The target is nitrous-oxide reductase from Betaproteobacteria.

Target sequence: MDTKRRKLLCWGAAGMAALMAGARAAAADAPRIQVTARKFQFTPNPIVIPRGVDVILEITAVDFMHGFSVPELKFRTDLMPGRVTRIPLRINHAGPVDFLCDNFCGDGHEEMNGRILVTA

Starting nanobody, numbered sequentially along the chain: EVQLVESGGGLVQPGRSLTLSCAASGFSIIDYRLGWYRQAPGKQRELVAAISPVNTFYADSVKGRFTISRDNAKNSIYLQMNSLRPEDTALYYCAARKGYTNLSYWGQGTQVTVSS

Co-folded model of the target and the binder:
Amino acid sequence: MDTKRRKLLCWGAAGMAALMAGARAAAADAPRIQVTARKFQFTPNPIVIPRGVDVILEITAVDFMHGFSVPELKFRTDLMPGRVTRIPLRINHAGPVDFLCDNFCGDGHEEMNGRILVTA
Amino acid sequence: EVQLVESGGGLVQPGRSLTLSCAASGFSIIDYRLGWYRQAPGKQRELVAAISPVNTFYADSVKGRFTISRDNAKNSIYLQMNSLRPEDTALYYCAARKGYTNLSYWGQGTQVTVSS
């Protein structure tokens, strides 16, 4: 893993997009958005979030280990079956943000990807 | 010159063990996602085991019998296959993918045949 892109999320970040390391544990009140990962798709896609609002993505992998990778935000995590992966997230600009599965999750490898659509 | 080279395949009897190796060259595996796939004649290629820098995953058909591991210093991954069954007979492939991408590299495969 190239951790340089991930580490910028944790240290001194002052960007338009909320970096994972900057999120505080005030997430108990944040809107929760349910996402399912299964080969070979994320549901829903796009994942719709409001601009500038702290949200929590709750991603469930129902079949295999998957990945949730958001290159623009320099963020990724593994999605393990049998647990819910909770991702605090805040994006301060409207528009699409691409994401993809970057783990191996089956034969006939297809692009398993989608978008976060950030609404005004 | 990214290469993945599998080795360690062969003919073994049911119930025996075999270790497959996959040596990578042209890149360091430390931040990569890696996996073992297999393809039996007339069947689709299937994921057997996957490893990220922090997690492993196994297909149900091999869980408890197979173990994937990595050795970053040798730039290699391994598949320890115990209690082999005839249905494990297949061509076994190593695959690698750098994080944040969907570009995959594949080896040529090593044949495992489980037969009495």

All structures and outcomes here are computed predictions, and none has been checked by experiment.

The first variant carries R33N in the binder's CDR1. R33 lies against target R76, D102 and N103, which puts two positive charges close together. The swap brings a predicted gain and is kept. N33 still touches D102 and N103 and adds a hydrogen bond to the D102 backbone, although binder R97 loses its bond to target H109. Relief of the repulsion and the new bond probably both help.

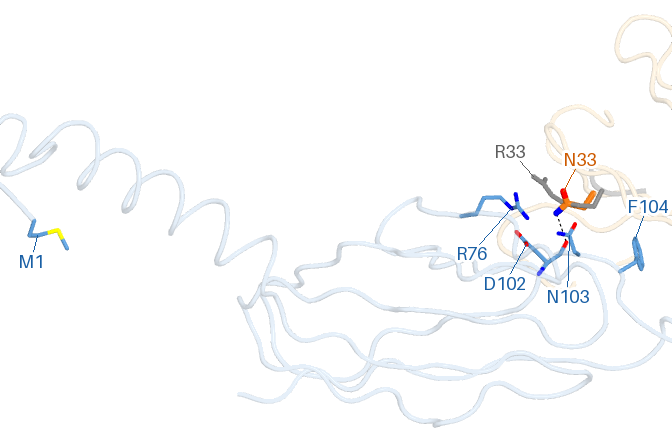
R33N beside target R76, D102 and N103, with the old side chain in gray, the new one in orange and target residues in blue. Here and below, any dashes link polar atoms that lie close in one sampled model; the text counts only contacts that most of the models share.

Next comes F57K in CDR2, where the phenylalanine rests on a nonpolar patch formed by target F64, M65 and P81. The result is a large predicted loss, and F57 stays. The variant cannot be placed reliably on the target, so there are no new contacts to read. Lysine may simply fit this patch poorly.

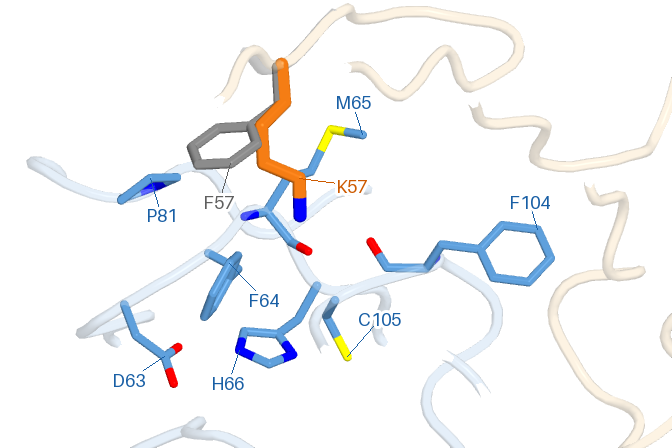
F57K laid onto the earlier design's pose, near target F64, M65 and P81.

N33D alters the asparagine that touches target N103 and bonds to the D102 backbone. A large predicted loss follows, and the swap is dropped. No dependable binding geometry emerges. Aspartate has nearly the shape of asparagine, but it lacks the amide's hydrogen bond donor and would put a negative charge beside D102, either of which could be responsible.

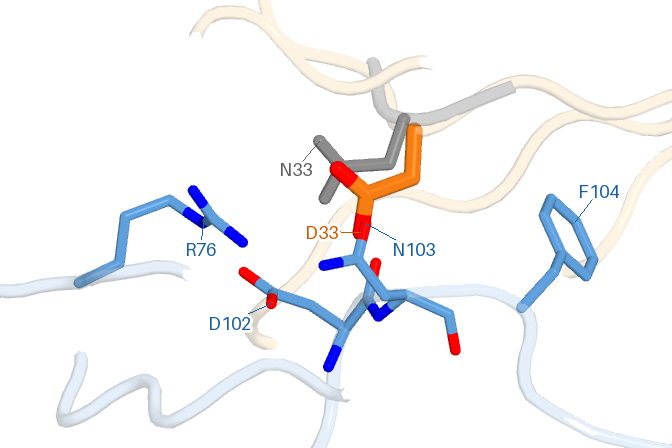
N33D overlaid on the earlier pose, with target R76, D102 and N103.

One variant combines N55L in CDR2 with R97Y in CDR3. N55 bonds to target D78 and touches M80, while R97 lies along target D102 and F104 and bonds to the N103 backbone. The pair produces a large predicted loss and is set aside. The binder's placement becomes uncertain. Both swaps replace polar groups that suit this acidic surface, but the cost cannot be assigned to either one.

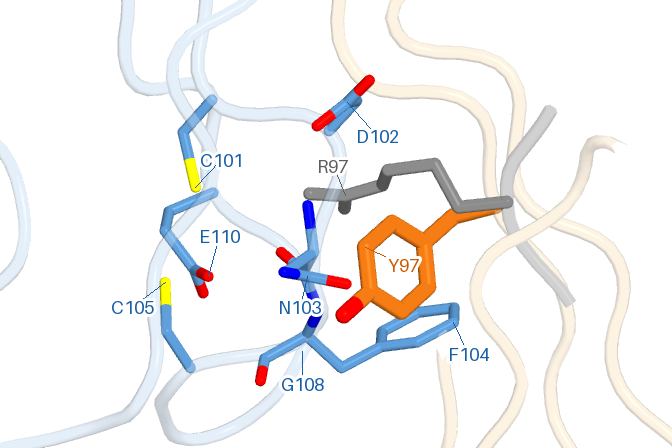
R97Y laid onto the earlier pose, near target D102, N103 and F104.

N33Y and S52Y introduce tyrosines in CDR1 and CDR2. N33 contacts target D102 and N103, and S52 hydrogen bonds to target D78. The predicted loss is large, so neither is retained. No trustworthy complex results. The rings may be too bulky for sites held by small polar residues, though their separate effects are unknown.

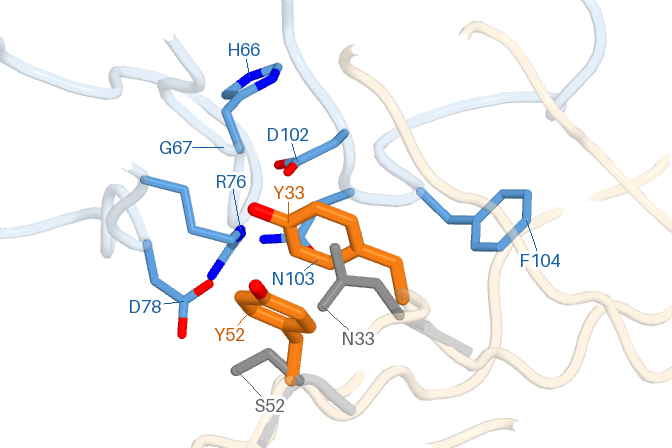
N33Y and S52Y on the earlier pose, with target R76, D78, D102 and N103.

With N33I, a branched hydrocarbon replaces the amide that bonds to the backbone of target D102. This gives a large predicted loss, and N33 remains. The binding arrangement is again unresolved. Isoleucine avoids arginine's charge repulsion but offers no polar group, which suggests that this position rewards a compact hydrogen bond donor.

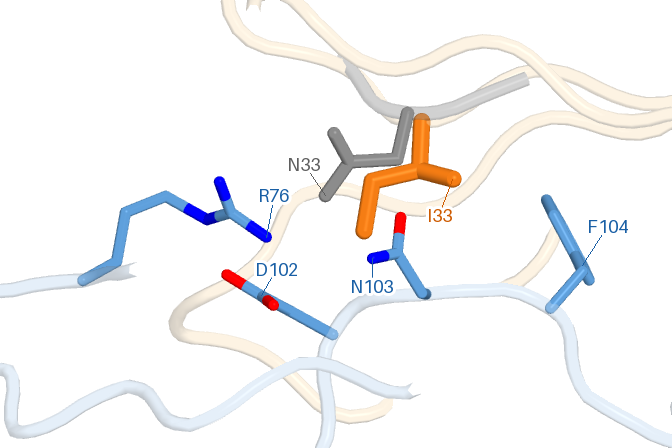
N33I superimposed on the earlier pose, beside target D102, N103 and F104.

F57D puts an acid in place of the CDR2 ring that covers target F64, M65 and P81. It yields a predicted gain and joins the best design so far. D57 keeps contact with F64 and M65 and accepts a hydrogen bond from the M65 backbone. Elsewhere, binder A50 now meets target F64, and binder R97 regains its bond to target H109. The backbone bond may seat the binder better, showing how a nonpolar patch can still offer a polar foothold.

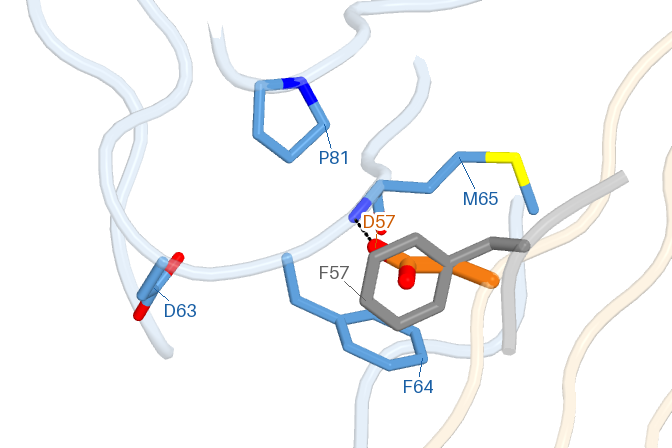
F57D with target F64, M65 and P81.

V54A in CDR2 arrives with A96L in CDR3. The old residues only graze target D78 and F104, respectively. The prediction is essentially unchanged, and the pair is not adopted. Both new side chains remain peripheral, which probably explains the tolerance, although binder Y100 loses contact with target R76.

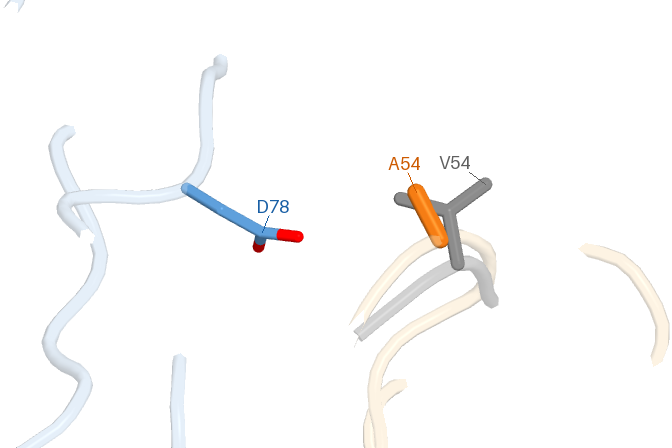
V54A near target D78.

Another pair is Y58F in CDR2 and G99E in CDR3. Y58 scarcely reaches target F64, and G99 has only marginal contact with target R76 and D102. Together they give a predicted gain, and both are carried forward. F58 stays at the margin, whereas E99 now lies against R76. An acid beside that positive charge is a plausible benefit, though no salt bridge is modelled and this variant alone cannot divide the credit.

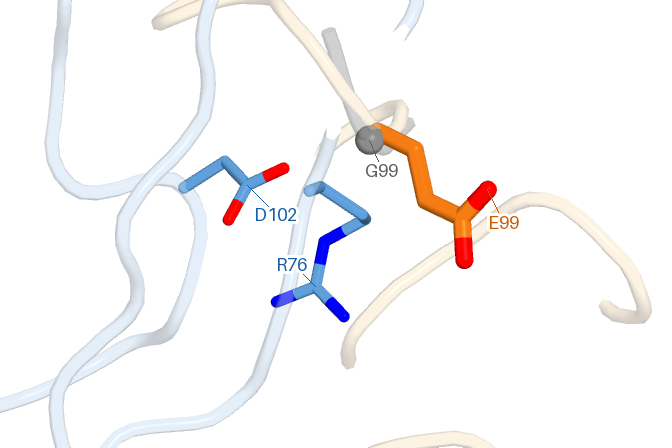
G99E beside target R76 and D102.

F58Y restores the hydroxyl to the CDR2 ring that skims target F64. There is no appreciable predicted change, so the best design so far keeps F58. Tyrosine makes the same faint contact. Because E99 is still present, this comparison points to G99E as the likely source of the preceding gain.

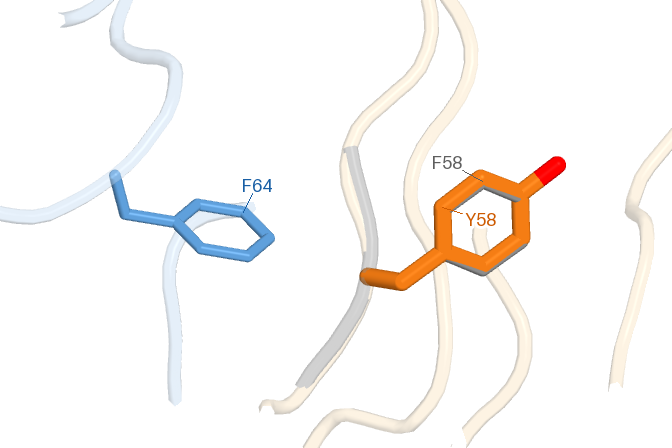
F58Y near target F64.

G35S adds a small side chain in CDR1, where glycine only brushes target F104. A predicted loss results, and glycine stays. Serine makes no more contact with F104, while binder framework residue R45 loses its contact with target D107. The extra atoms may shift how the binder sits, but the local contacts do not show how.

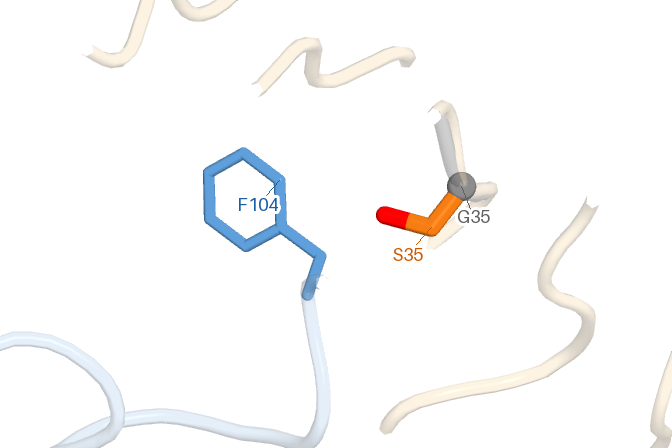
G35S near target F104, with the old binder laid onto the new pose.

Y100W enlarges an aromatic residue in CDR3. Y100 nestles against target P71, K74, F75 and R76, bonds to the K74 backbone, and uses its own backbone to bond to target D102. The swap causes a large predicted loss and is discarded. W100 touches R76 and D102 and has a backbone bond to the latter, but every contact with P71, K74 and F75 is gone. The site appears to suit tyrosine's single ring and terminal hydroxyl, which tryptophan cannot mimic.

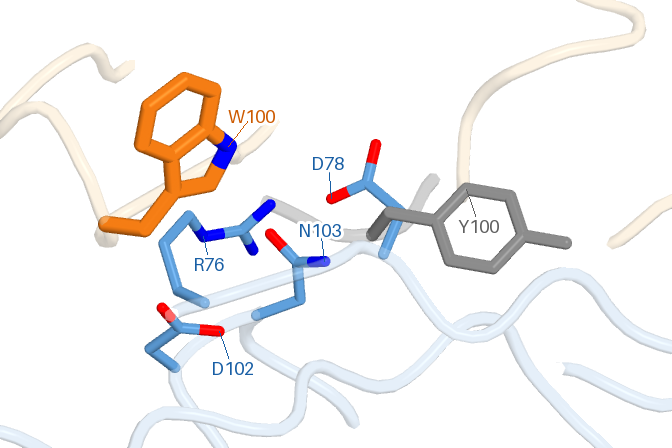
Y100W near target R76 and D102, with the old binder laid onto the new pose.

P53Q changes a CDR2 proline that has no consistent contact with the target. The outcome is a predicted gain, and Q53 enters the best design so far. Glutamine makes no lasting contact either, so the contacts do not explain the result. Removing proline's backbone constraint might help the neighbouring binder residues S52 and N55 settle against target D78.

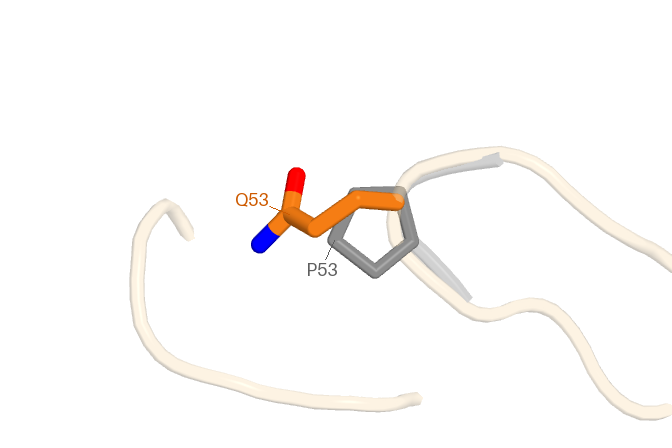
P53Q, with no target residue close enough to be drawn.

D57R reverses the charge of the CDR2 residue that touches target F64 and M65 and bonds to the M65 backbone. The prediction holds about level, and D57 is retained. R57 gives up that bond but reaches target P81 as well. Binder Y37 gains a bond to the target G108 backbone, and binder R45 trades its salt bridge with target D107 for a bond to H109. Binder L47 and A50 lose contact with target G106 and F64, respectively. These changes may cancel out. Since arginine is tolerated, positive charge alone cannot explain the earlier loss with lysine, which was also tested in a different background.

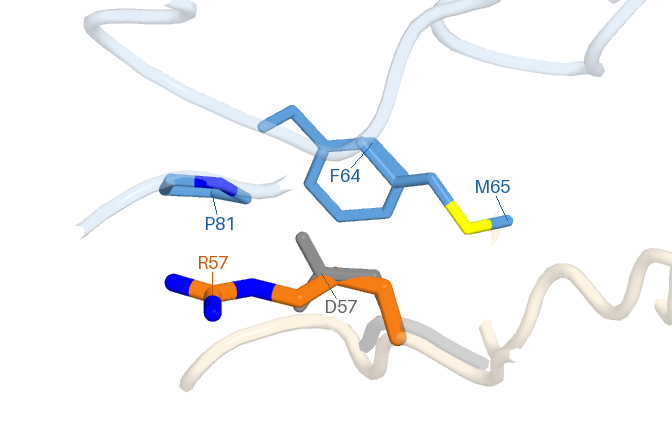
D57R against target F64, M65 and P81.

A95V adds bulk at the base of CDR3, where alanine sits against target F104. Neither a gain nor a loss is predicted, and A95 stays. Valine meets the same ring, so there seems to be room for it but little to be won.

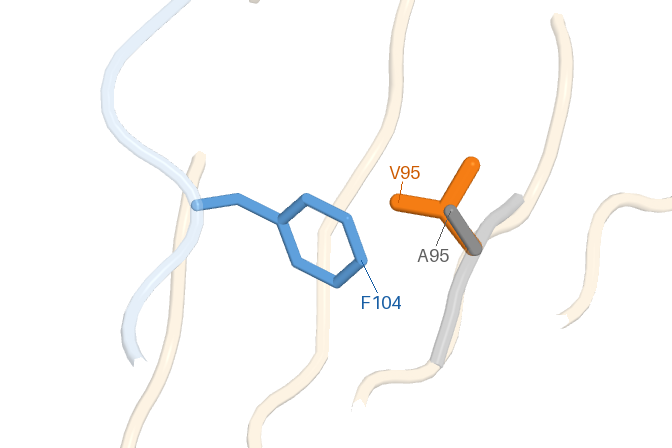
A95V beside target F104.

E99M and S104M both lie in CDR3. E99 rests on target R76, and binder S104 lightly touches target F104 and H109. The variant comes out about even and is not taken forward. M99 maintains contact with R76, and binder M104 lies more fully against target F104. A long side chain at position 99 may matter more than its charge, or the added contact at 104 may offset a cost.

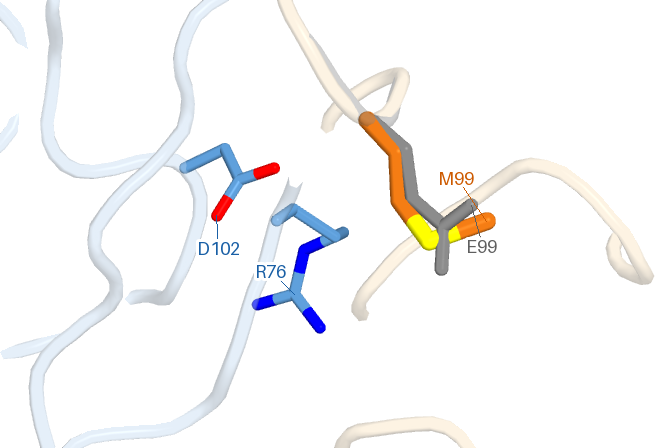
E99M with target R76 and D102.

T56A trims a CDR2 threonine on the fringe of target M65 and M80. It makes little predicted difference, and T56 is left in place. Alanine is just as peripheral, suggesting that the threonine side chain contributes little to the interface.

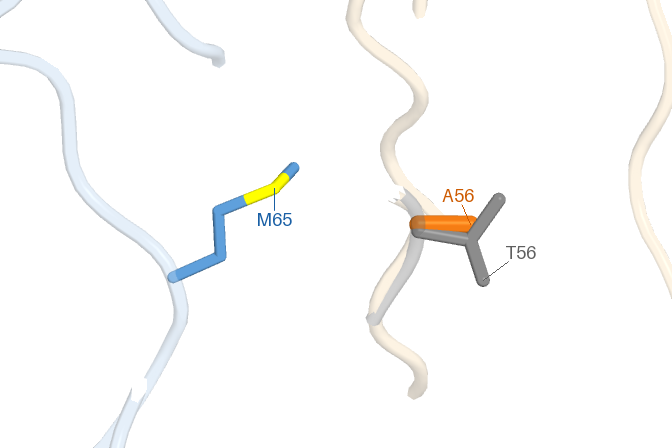
T56A near target M65.

A96F and R97S change adjacent CDR3 residues. A96 hardly meets target F104, whereas R97 stretches across target D102, F104 and H109 and bonds to H109 and the C101 backbone. The pair brings a large predicted loss and is dropped. F96 remains marginal, and S97 keeps F104 and the H109 bond but loses C101 and D102. Binder L47 and A50 both pull away from target F104, and L47 also from G106, although binder S104 gains a bond to target E110. Losing arginine's reach is a likely cause, but the bulky F96 could also disturb the loop.

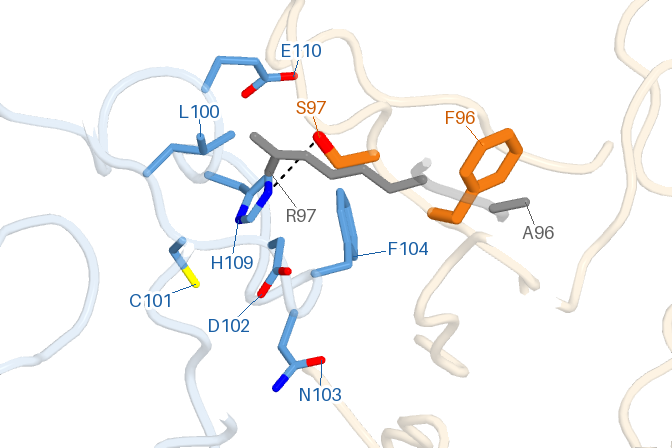
A96F and R97S among target C101, D102, F104, H109 and E110.

The best design overall carries R33N, P53Q, F57D, Y58F and G99E. It shows a large predicted gain over the start, and its interface is modelled with confidence.

Final sequence: EVQLVESGGGLVQPGRSLTLSCAASGFSIIDYNLGWYRQAPGKQRELVAAISQVNTDFADSVKGRFTISRDNAKNSIYLQMNSLRPEDTALYYCAARKEYTNLSYWGQGTQVTVSS

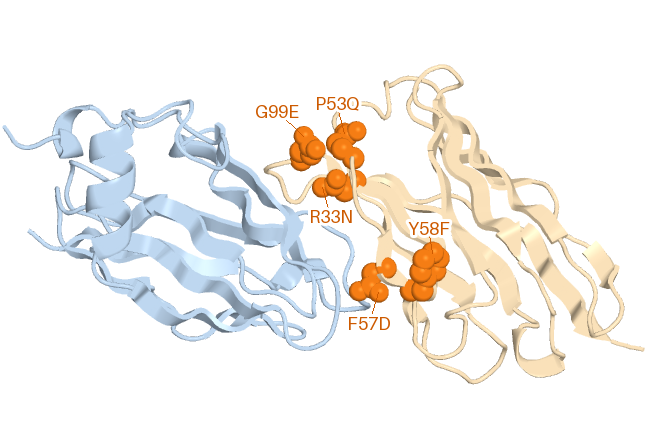
The final complex, with the target in pale blue, the binder in pale orange and side chains that differ from the start as orange spheres.

The predictions favor a binder that surrounds target F104 and F64 with nonpolar surface and makes well-placed hydrogen bonds nearby, many to the target's backbone. Binder Y37, L47, A50, A95, R97 and W106 enclose F104, with L47 and A50 also meeting F64. Around them, binder S52 and N55 bond to target D78, and binder R45 pairs with target D107.

At binder position 33, the preference is for asparagine, a compact, neutral donor facing target D102. Position 100 favors tyrosine for the surface formed by target P71, K74, F75 and R76. Position 57 does well with an aspartate that bonds to the target M65 backbone, and about as well with arginine. Position 99 seems to benefit from a side chain long enough to meet target R76. Glycine is preferred to serine at 35, and glutamine to proline at 53, while 54, 56, 58 and 95 tolerate the modest changes tried.

The swaps to avoid are arginine, aspartate or isoleucine at binder position 33, lysine at 57 and tryptophan at 100. The predictions also favor keeping the small polar S52 and N55 and the long, hydrogen-bonding R97, though that evidence comes only from paired swaps.